User: The target is an acyl carrier protein from Nonomuraea, possibly a single domain of it.

Target sequence: MRDADPADVDRHVTDIWNTVLAVGPGEADATFGELGGTALAALRMAAQIEDRLGVAIAPVTLLHDGTLGALLGRVRAEHAGRCGP

Starting nanobody, numbered sequentially: QVQLAESGGGLVQAGGSLRLSCAASGRTSSIYRMGWFRQAPGKERDFVAGINLDDGRTYYADSVKGRFTITRDNYKNTLYLQMDSLKPEDTAVYYCKGAVDNPDIGGAIAVWGQGTLVTVSS

Backbone model:
Amino acid sequence: MRDADPADVDRHVTDIWNTVLAVGPGEADATFGELGGTALAALRMAAQIEDRLGVAIAPVTLLHDGTLGALLGRVRAEHAGRCGP
Amino acid sequence: QVQLAESGGGLVQAGGSLRLSCAASGRTSSIYRMGWFRQAPGKERDFVAGINLDDGRTYYADSVKGRFTITRDNYKNTLYLQMDSLKPEDTAVYYCKGAVDNPDIGGAIAVWGQGTLVTVSS
């Protein structure tokens, strides 16, 4: 699934975030740290993002208390650069 | 396994206060985050308040900030939700949630209580 379109990118990243962190309905604005994200969770997320989308995200960037929105923006930018128009 | 049980719901007048409890039992050391959610009639379940059990950091839905306080009693394995300045819009079934790490699936799972009803009359 490395060549997913942008809507599929968002869906995959959101699924990974919700699954790894057990996000409940309405928690969308909580940060990685508020959701209890650990270094292990960051490694798992980064590995799943790379597996599904072919995009490498450094796990340490997740530990800076980012949001799902910030992660989506970063993955989209990296994915678009790899696929080209 | 982890089990969660809520209590403390009831009928209260607008402007009043109520405290909900959530007792955790079983493998409670595997829970790393807890929270409260609520479901009003005909609506989807929605977030109220959460607490990270590792560092004690709390976070709240905008609709309850300043009125609701989540706390934890480590001694009793019990999560609390203090609800002040209650409004009729707070009427819902309130659910306790635990996030439990599950390395077998590379992620976490949610464990839910059975819910406790809070009715706020005007």

Model: Every structure and binding outcome here is a prediction from modeled complexes, not a measurement.

User: What happens with Tyr32 to Arg, in the nanobody's CDR1?

Model: The swap is favored by the calculation and becomes the baseline. Tyr32 rests on the target's Gly36, whereas Arg32 only grazes Gly36 and Thr38. Elsewhere, binder Asp101 loses a salt bridge to target Arg44, and binder Ala108 a backbone hydrogen bond to target Thr19. The contacts do not explain the gain.

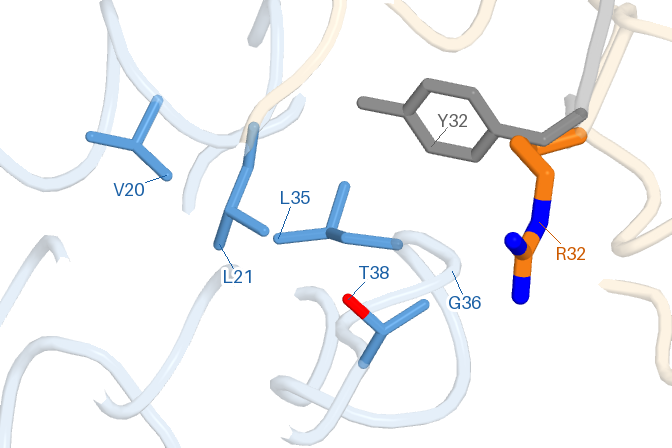
Tyr32 to Arg near target Gly36 and Thr38, with the old side chain gray, the new one orange and target residues blue. In every panel, a dashed line is a polar contact in that particular model; a bond that most other predictions lack is treated as absent in the text.

User: And its neighbor, Arg33 to Leu?

Model: This design scores far below the baseline. Arg33 hydrogen-bonds to the backbone of target Leu21, Ala22 and Leu35, lies against Leu35 and forms a salt bridge with Glu27. Leucine has neither the charge nor the side-chain donors for those bonds, which probably explains why no reliable pose emerges.

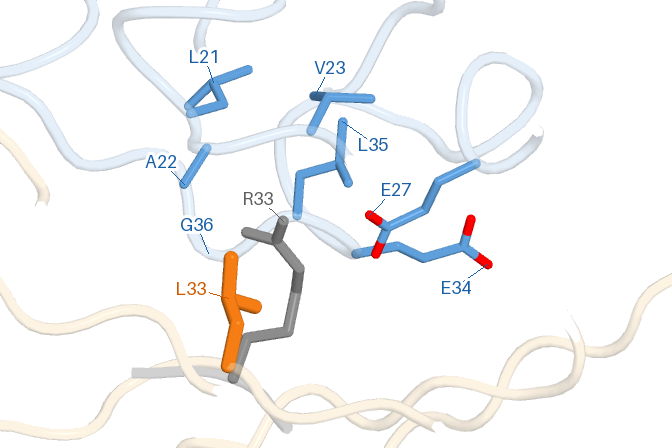
Arg33 to Leu, laid onto the earlier pose, near target Leu21, Ala22, Glu27 and Leu35.

User: How about Asp54 to Ser in CDR2 with Ala108 to Met in CDR3?

Model: The pair is predicted to be beneficial, and both swaps join the baseline. Binder position 54 makes no lasting contact either way. Met108 keeps alanine's backbone hydrogen bond with target Val20 and adds packing on Leu21. That hydrophobic contact is a plausible source of the gain, though neither swap is isolated.

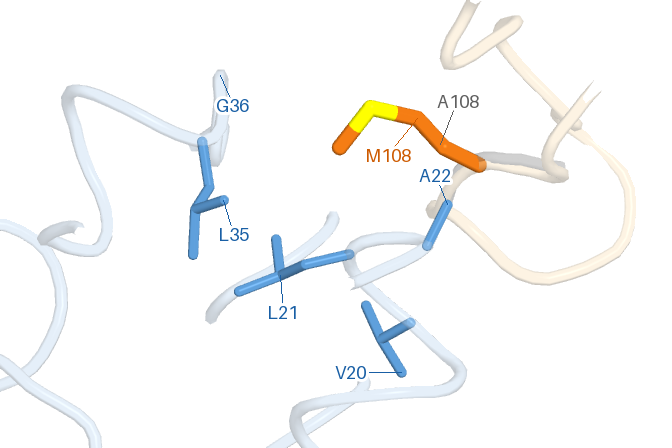
Ala108 to Met beside target Val20, Leu21 and Ala22.

User: What about Asp101 to Glu, Gly106 to Asp and Met108 to Thr, all in CDR3?

Model: The calculation strongly disfavors them. Binder position 101 stays out of steady contact. Asp106 gains a salt bridge with target Arg44 but gives up glycine's backbone hydrogen bond to Ala41. Thr108 settles against target Ala22, losing both the Val20 bond and the Leu21 packing. The new charge pair apparently cannot cover those losses.

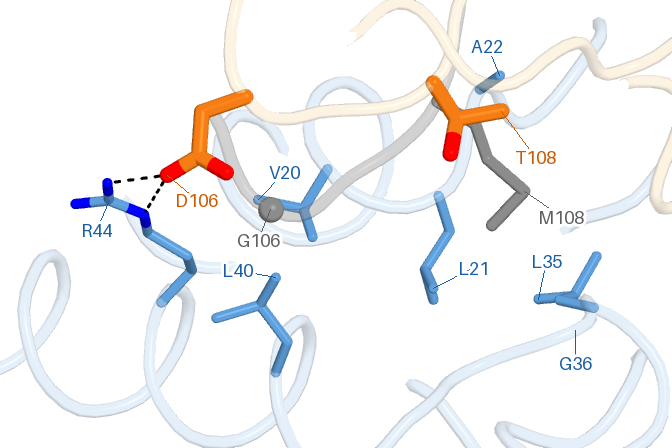
Met108 to Thr and Gly106 to Asp, with target Val20, Leu21, Ala22 and Arg44.

User: Suppose we take Arg32 back to Tyr, with Arg33 to Tyr and Gly106 to Asp?

Model: That is predicted to be strongly deleterious. Tyr33 hydrogen-bonds to target Glu27 and touches Leu35 and Gly36, but arginine's salt bridge and backbone bonds are gone, a likely cost. Binder Tyr59 also loses hold of Glu27. Tyr32 meets target Thr38, while Asp106 trades the Ala41 bond for contacts with Arg44 and Gln48.

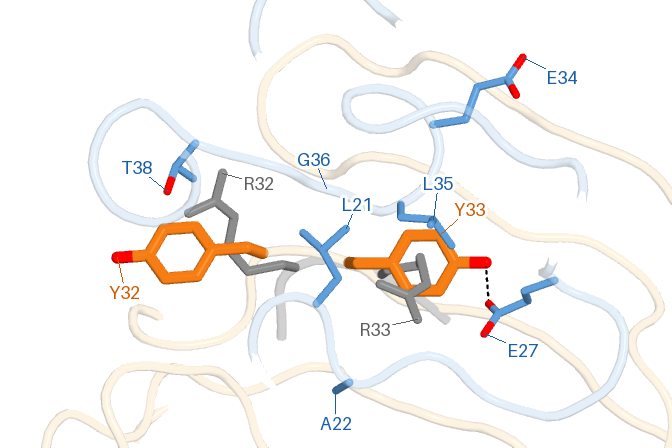
Arg33 to Tyr and Arg32 to Tyr near target Glu27, Leu35, Gly36 and Thr38.

User: What do Arg57 to Tyr and Thr58 to Lys, in CDR2, do alongside Met108 to Tyr?

Model: They score below the baseline. Tyr108 keeps the target's Val20 and Leu21 engaged and adds a hydrogen bond to the Gly36 backbone. Tyr57 bonds to target Glu34 but drops arginine's contacts with Gly33 and its salt bridge with Asp65. Lys58 loses threonine's slight touch on Glu34. The CDR2 losses may outweigh the additions.

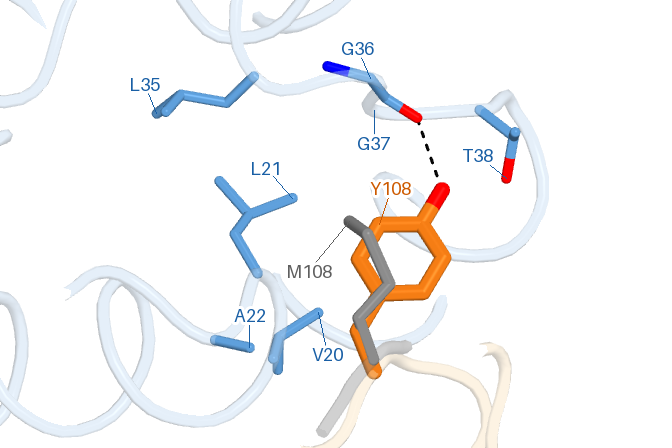
Met108 to Tyr near target Val20, Leu21 and Gly36.

User: And Asn52 to His in CDR2, with Lys97 to Arg and Ala110 to Ser in CDR3?

Model: This design is disfavored by the calculation. Arg97 reproduces lysine's bonds to target Ala22 and Glu27, and Ser110 skims Ala22 as alanine does. His52, however, exchanges a hydrogen bond to the target's Gly33 backbone for packing on Glu34, and binder Arg57 lets go of Gly33 and Asp65. Again, the cost may lie in CDR2.

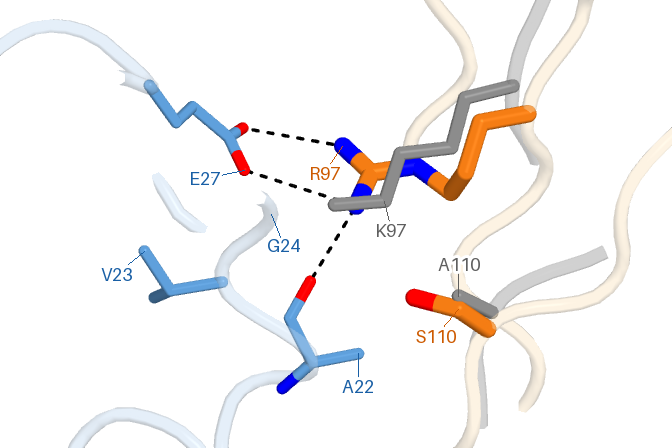
Lys97 to Arg and Ala110 to Ser near target Ala22 and Glu27.

User: How does Arg33 to Val fare with Asn52 to Thr?

Model: It scores far below the baseline. No dependable pose is found, so Thr52 cannot be judged. Valine, like leucine, has no polar group to replace arginine's bonds to target Glu27 and the surrounding backbone, which may be explanation enough.

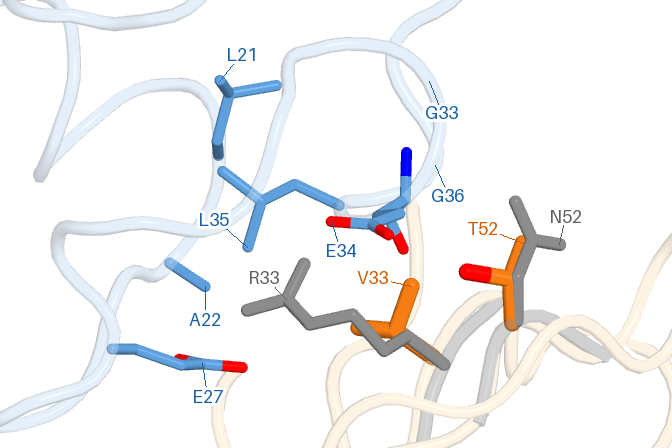
Arg33 to Val and Asn52 to Thr, laid onto the earlier pose, near target Glu27, Gly33 and Leu35.

User: What about Arg33 to Ile with Gly107 to Asn in CDR3?

Model: The predicted effect is strongly deleterious. The nanobody docks differently, with Ile33 on a hydrophobic patch of target Ala39, Leu43, Pro59 and Val60. Binder position 107 goes from brushing target Val20 to brushing Thr38. This suggests that Arg33 helps set where the nanobody sits.

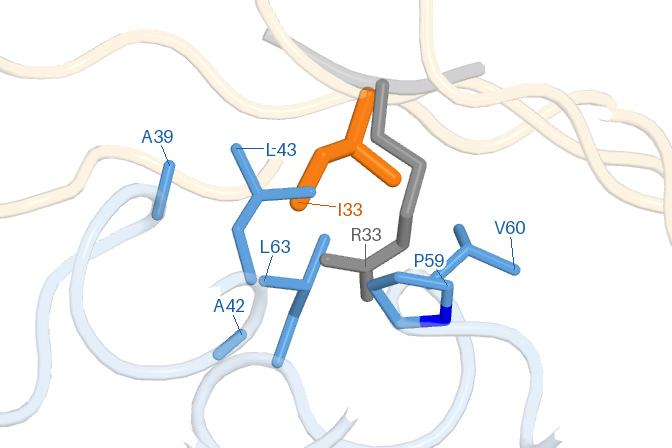
Arg33 to Ile, with the old binder laid onto the new pose, near target Ala39, Leu43, Pro59 and Val60.

User: And Gly106 to Gln with Met108 to Trp?

Model: Together they are predicted to be neutral, so the baseline stays. Trp108 retains the target's Val20 bond and Leu21 packing while reaching Thr19 and Gly36. Gln106 exchanges the target's Ala41 for Arg44 and Gln48. Binder Asp101 regains its Arg44 salt bridge, and binder Arg57 loses its bond to target Gly33. Position 108 evidently has room for a large ring, though gains and losses may cancel.

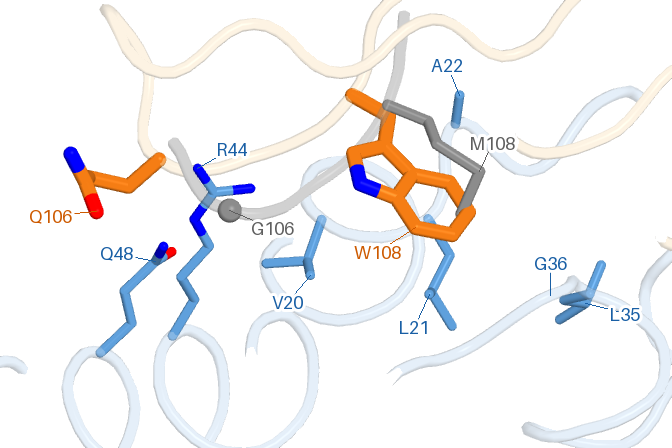
Met108 to Trp and Gly106 to Gln, with target Val20, Leu21, Arg44 and Gln48.

User: What does Met108 to Ile do alone?

Model: The swap is strongly disfavored by the calculation. Ile108 packs on target Leu21 and Ala22, but the backbone hydrogen bond with Val20 disappears, as it does with threonine. Both side chains branch at the beta carbon, and bulk so near the main chain may obstruct that pairing.

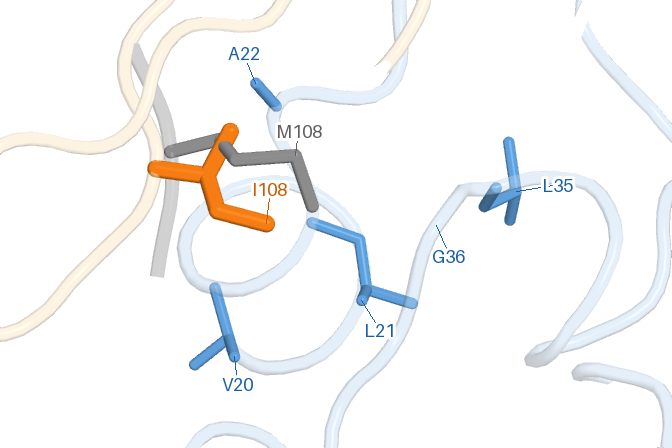
Met108 to Ile beside target Val20, Leu21 and Ala22.

User: How about Asn52 to Phe, with Ala99 to Leu and Val100 to Ile in CDR3?

Model: This design scores above the baseline and replaces it, carrying all three swaps forward. Phe52 gives up the bond to target Gly33 and lays its ring against Glu27, Ala30 and Glu34. Binder position 99 still only grazes target Ala22, and position 100 makes no steady contact. The pose shifts: binder Arg32 and Arg33 gain packing on target Gly36 and Glu27, respectively, while framework Phe47 trades its backbone bond with target Pro25 for packing. The new ring may drive the gain, but it is not isolated.

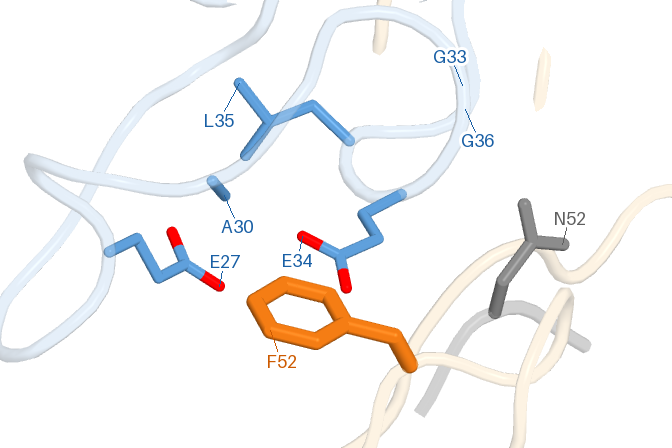
Asn52 to Phe near target Glu27, Ala30 and Glu34.

User: What happens with Ser30 to Gly in CDR1, Arg33 to Tyr and Met108 to Ser?

Model: They are predicted to be strongly deleterious. Binder position 30 has no stable contact before or after. Ser108 keeps the target's Val20 and Leu21, exchanging Gly36 packing for a bond to the Leu35 backbone. Tyr33 again hydrogen-bonds to target Glu27 without arginine's charge or backbone bonds, a probable cost. The pose moves, and binder Phe52 leaves Glu27.

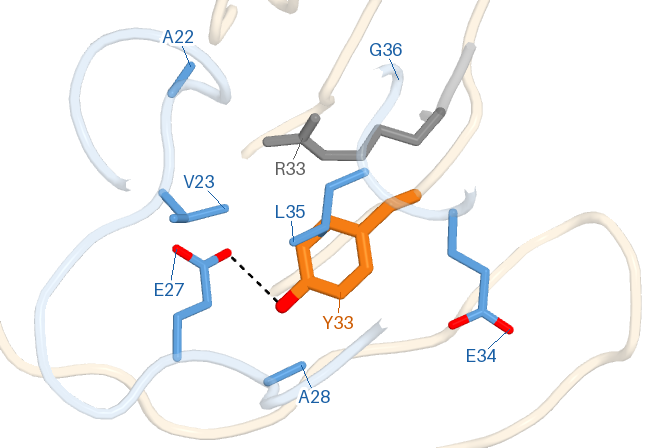
Arg33 to Tyr near target Ala22, Glu27 and Leu35.

User: And Arg33 to Met with Phe52 to Arg?

Model: The pair scores far below the baseline. It yields no trustworthy pose. Methionine approaches arginine's length but lacks its charged, hydrogen-bonding tip, and an arginine in place of the ring at binder position 52 does not make up for that.

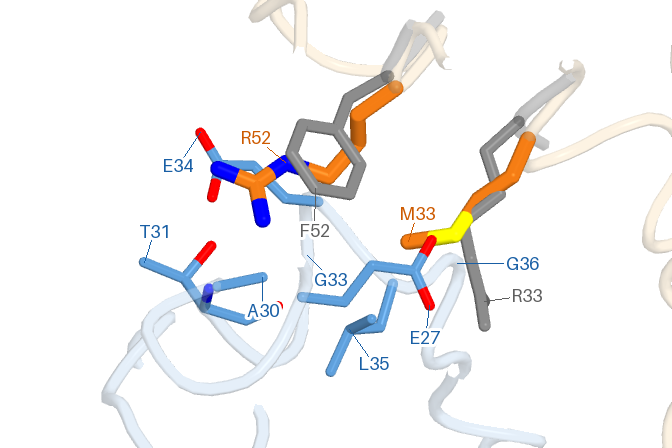
Arg33 to Met and Phe52 to Arg, laid onto the earlier pose, near target Glu27, Ala30, Glu34 and Leu35.

User: What about Tyr59 to Glu in CDR2 with Gly107 to Ser?

Model: The calculation strongly disfavors this design. Tyr59 lies on target Gly26 and Glu27 and hydrogen-bonds to the latter. Glu59 holds no steady contact, possibly because Glu27 repels it. Ser107 loses glycine's light touches on target Val20, Ala41 and Arg44, and binder Met108 comes off target Gly36, so either swap could be responsible.

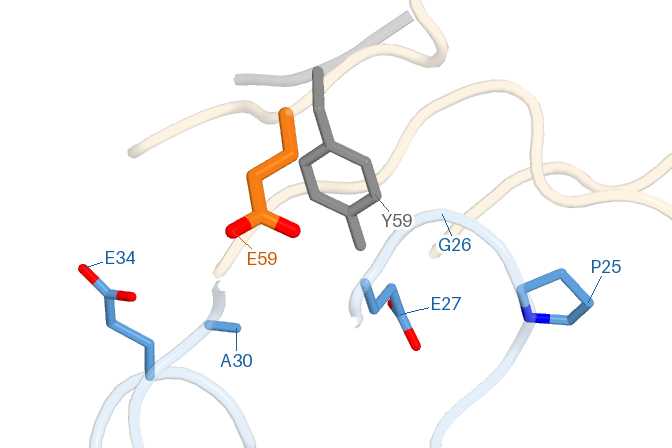
Tyr59 to Glu near target Gly26 and Glu27.

User: How do Arg32 to Val, Pro103 to Val and Gly106 to Asn fare?

Model: They land far below the baseline. Val32 still meets target Gly36, and Val103, in CDR3, skims Leu40 as proline does. Asn106 keeps the backbone hydrogen bond that glycine now makes to target Arg44, and adds packing there. But binder Met108 loses its bond with target Val20, hinting that changes along the loop can disturb this pairing.

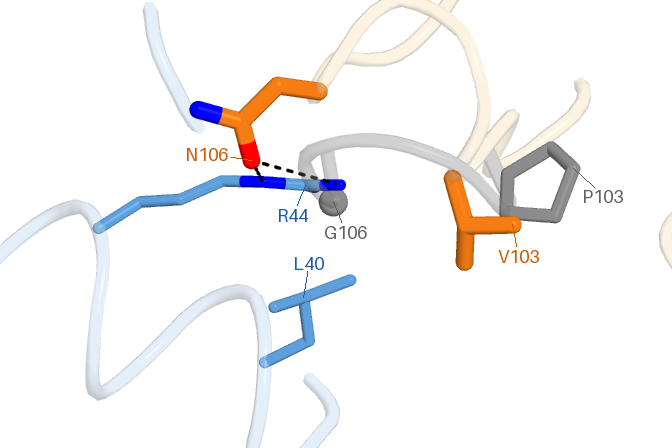
Gly106 to Asn and Pro103 to Val, with the old binder laid onto the new pose, near target Leu40 and Arg44.

User: And Tyr59 to Asn alone?

Model: It is predicted to be neutral, leaving the baseline unchanged. Asn59 still touches target Gly26 but no longer engages Glu27. Tyrosine's ring and hydrogen bond thus seem dispensable, which suggests that the earlier design with Glu59 suffers from the added charge or from Ser107.

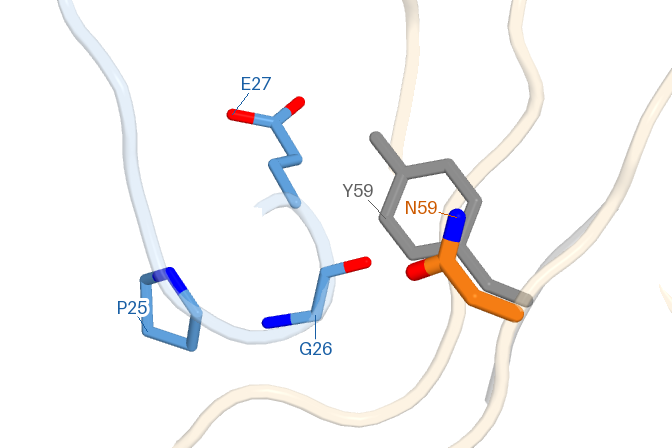
Tyr59 to Asn near target Pro25, Gly26 and Glu27.

User: What about Asp104 to Ser and Gly106 to Glu, both in CDR3?

Model: The pair is disfavored by the calculation. Ser104 loses a faint contact with target Leu40. Despite its opposite charge, Glu106 only brushes target Arg44, and glycine's backbone bond there is gone. Binder Met108 again loses its bond to target Val20. Glycine's flexibility may help the loop make both bonds at once.

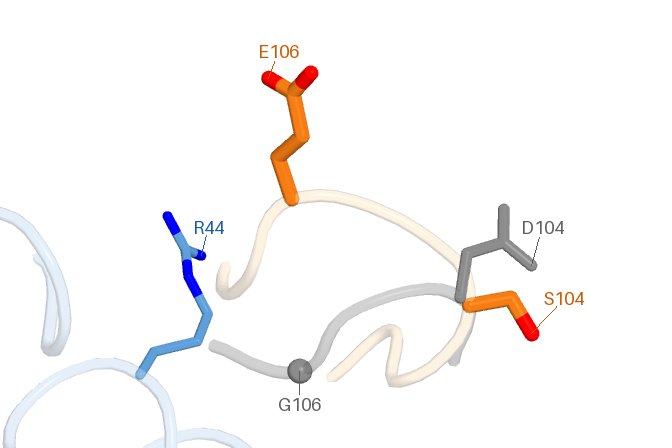
Gly106 to Glu and Asp104 to Ser, with the old binder laid onto the new pose, near target Arg44.

User: And Leu99 to Ala with Met108 to Ala?

Model: These reversions are predicted to be strongly deleterious. Ala108 keeps the target's Val20 bond and Leu21 contact but no longer reaches Gly36, and Ala99 loses touch with Ala22. The pose shifts, and binder Arg33 and Phe52 stop packing on target Glu27. The larger side chains may help seat the nanobody, though their shares cannot be separated.

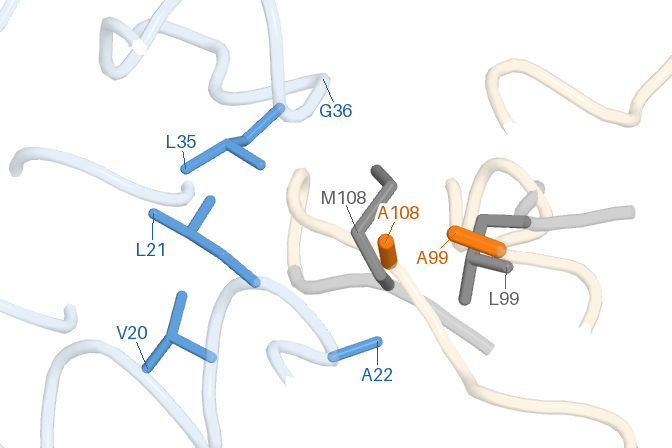
Met108 to Ala and Leu99 to Ala near target Val20, Leu21, Ala22 and Gly36.

User: Which design is best overall?

Model: The one combining Tyr32 to Arg, Asn52 to Phe, Asp54 to Ser, Ala99 to Leu, Val100 to Ile and Ala108 to Met. It scores far above the start, with a confidently modeled interface.

Its sequence is: QVQLAESGGGLVQAGGSLRLSCAASGRTSSIRRMGWFRQAPGKERDFVAGIFLSDGRTYYADSVKGRFTITRDNYKNTLYLQMDSLKPEDTAVYYCKGLIDNPDIGGMIAVWGQGTLVTVSS

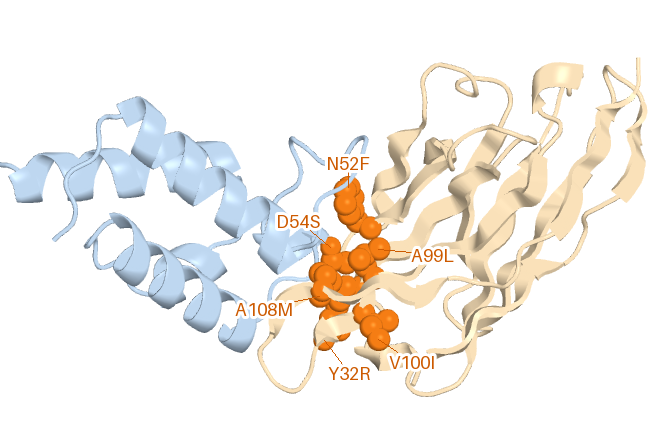
The whole final complex, with the target pale blue, the binder pale orange and side chains that differ from the start as orange spheres.

User: What does this target want from a binder?

Model: Above all, the predictions favor arginine at binder position 33, pairing with target Glu27 and bonding to the backbone of Leu21, Ala22 and Leu35. Every design replacing it is strongly disfavored. At binder position 108 they favor a long hydrophobic side chain such as methionine, which covers target Leu21 and Gly36 while preserving the backbone bond to Val20.

Around those anchors, the favored design has Phe52 against target Glu27, Ala30 and Glu34, Arg57 paired with Glu34, and Arg32 on Gly36. Its Ile105 and Gly106 meet target Arg44, and no design replacing that glycine scores above its baseline. Binder position 59 accepts either tyrosine or asparagine.

The predictions argue against beta branching at binder position 108 and loop changes that break its bond to target Val20. Less firmly, since these swaps never appear alone, they discourage acidic side chains at binder positions 59 and 106.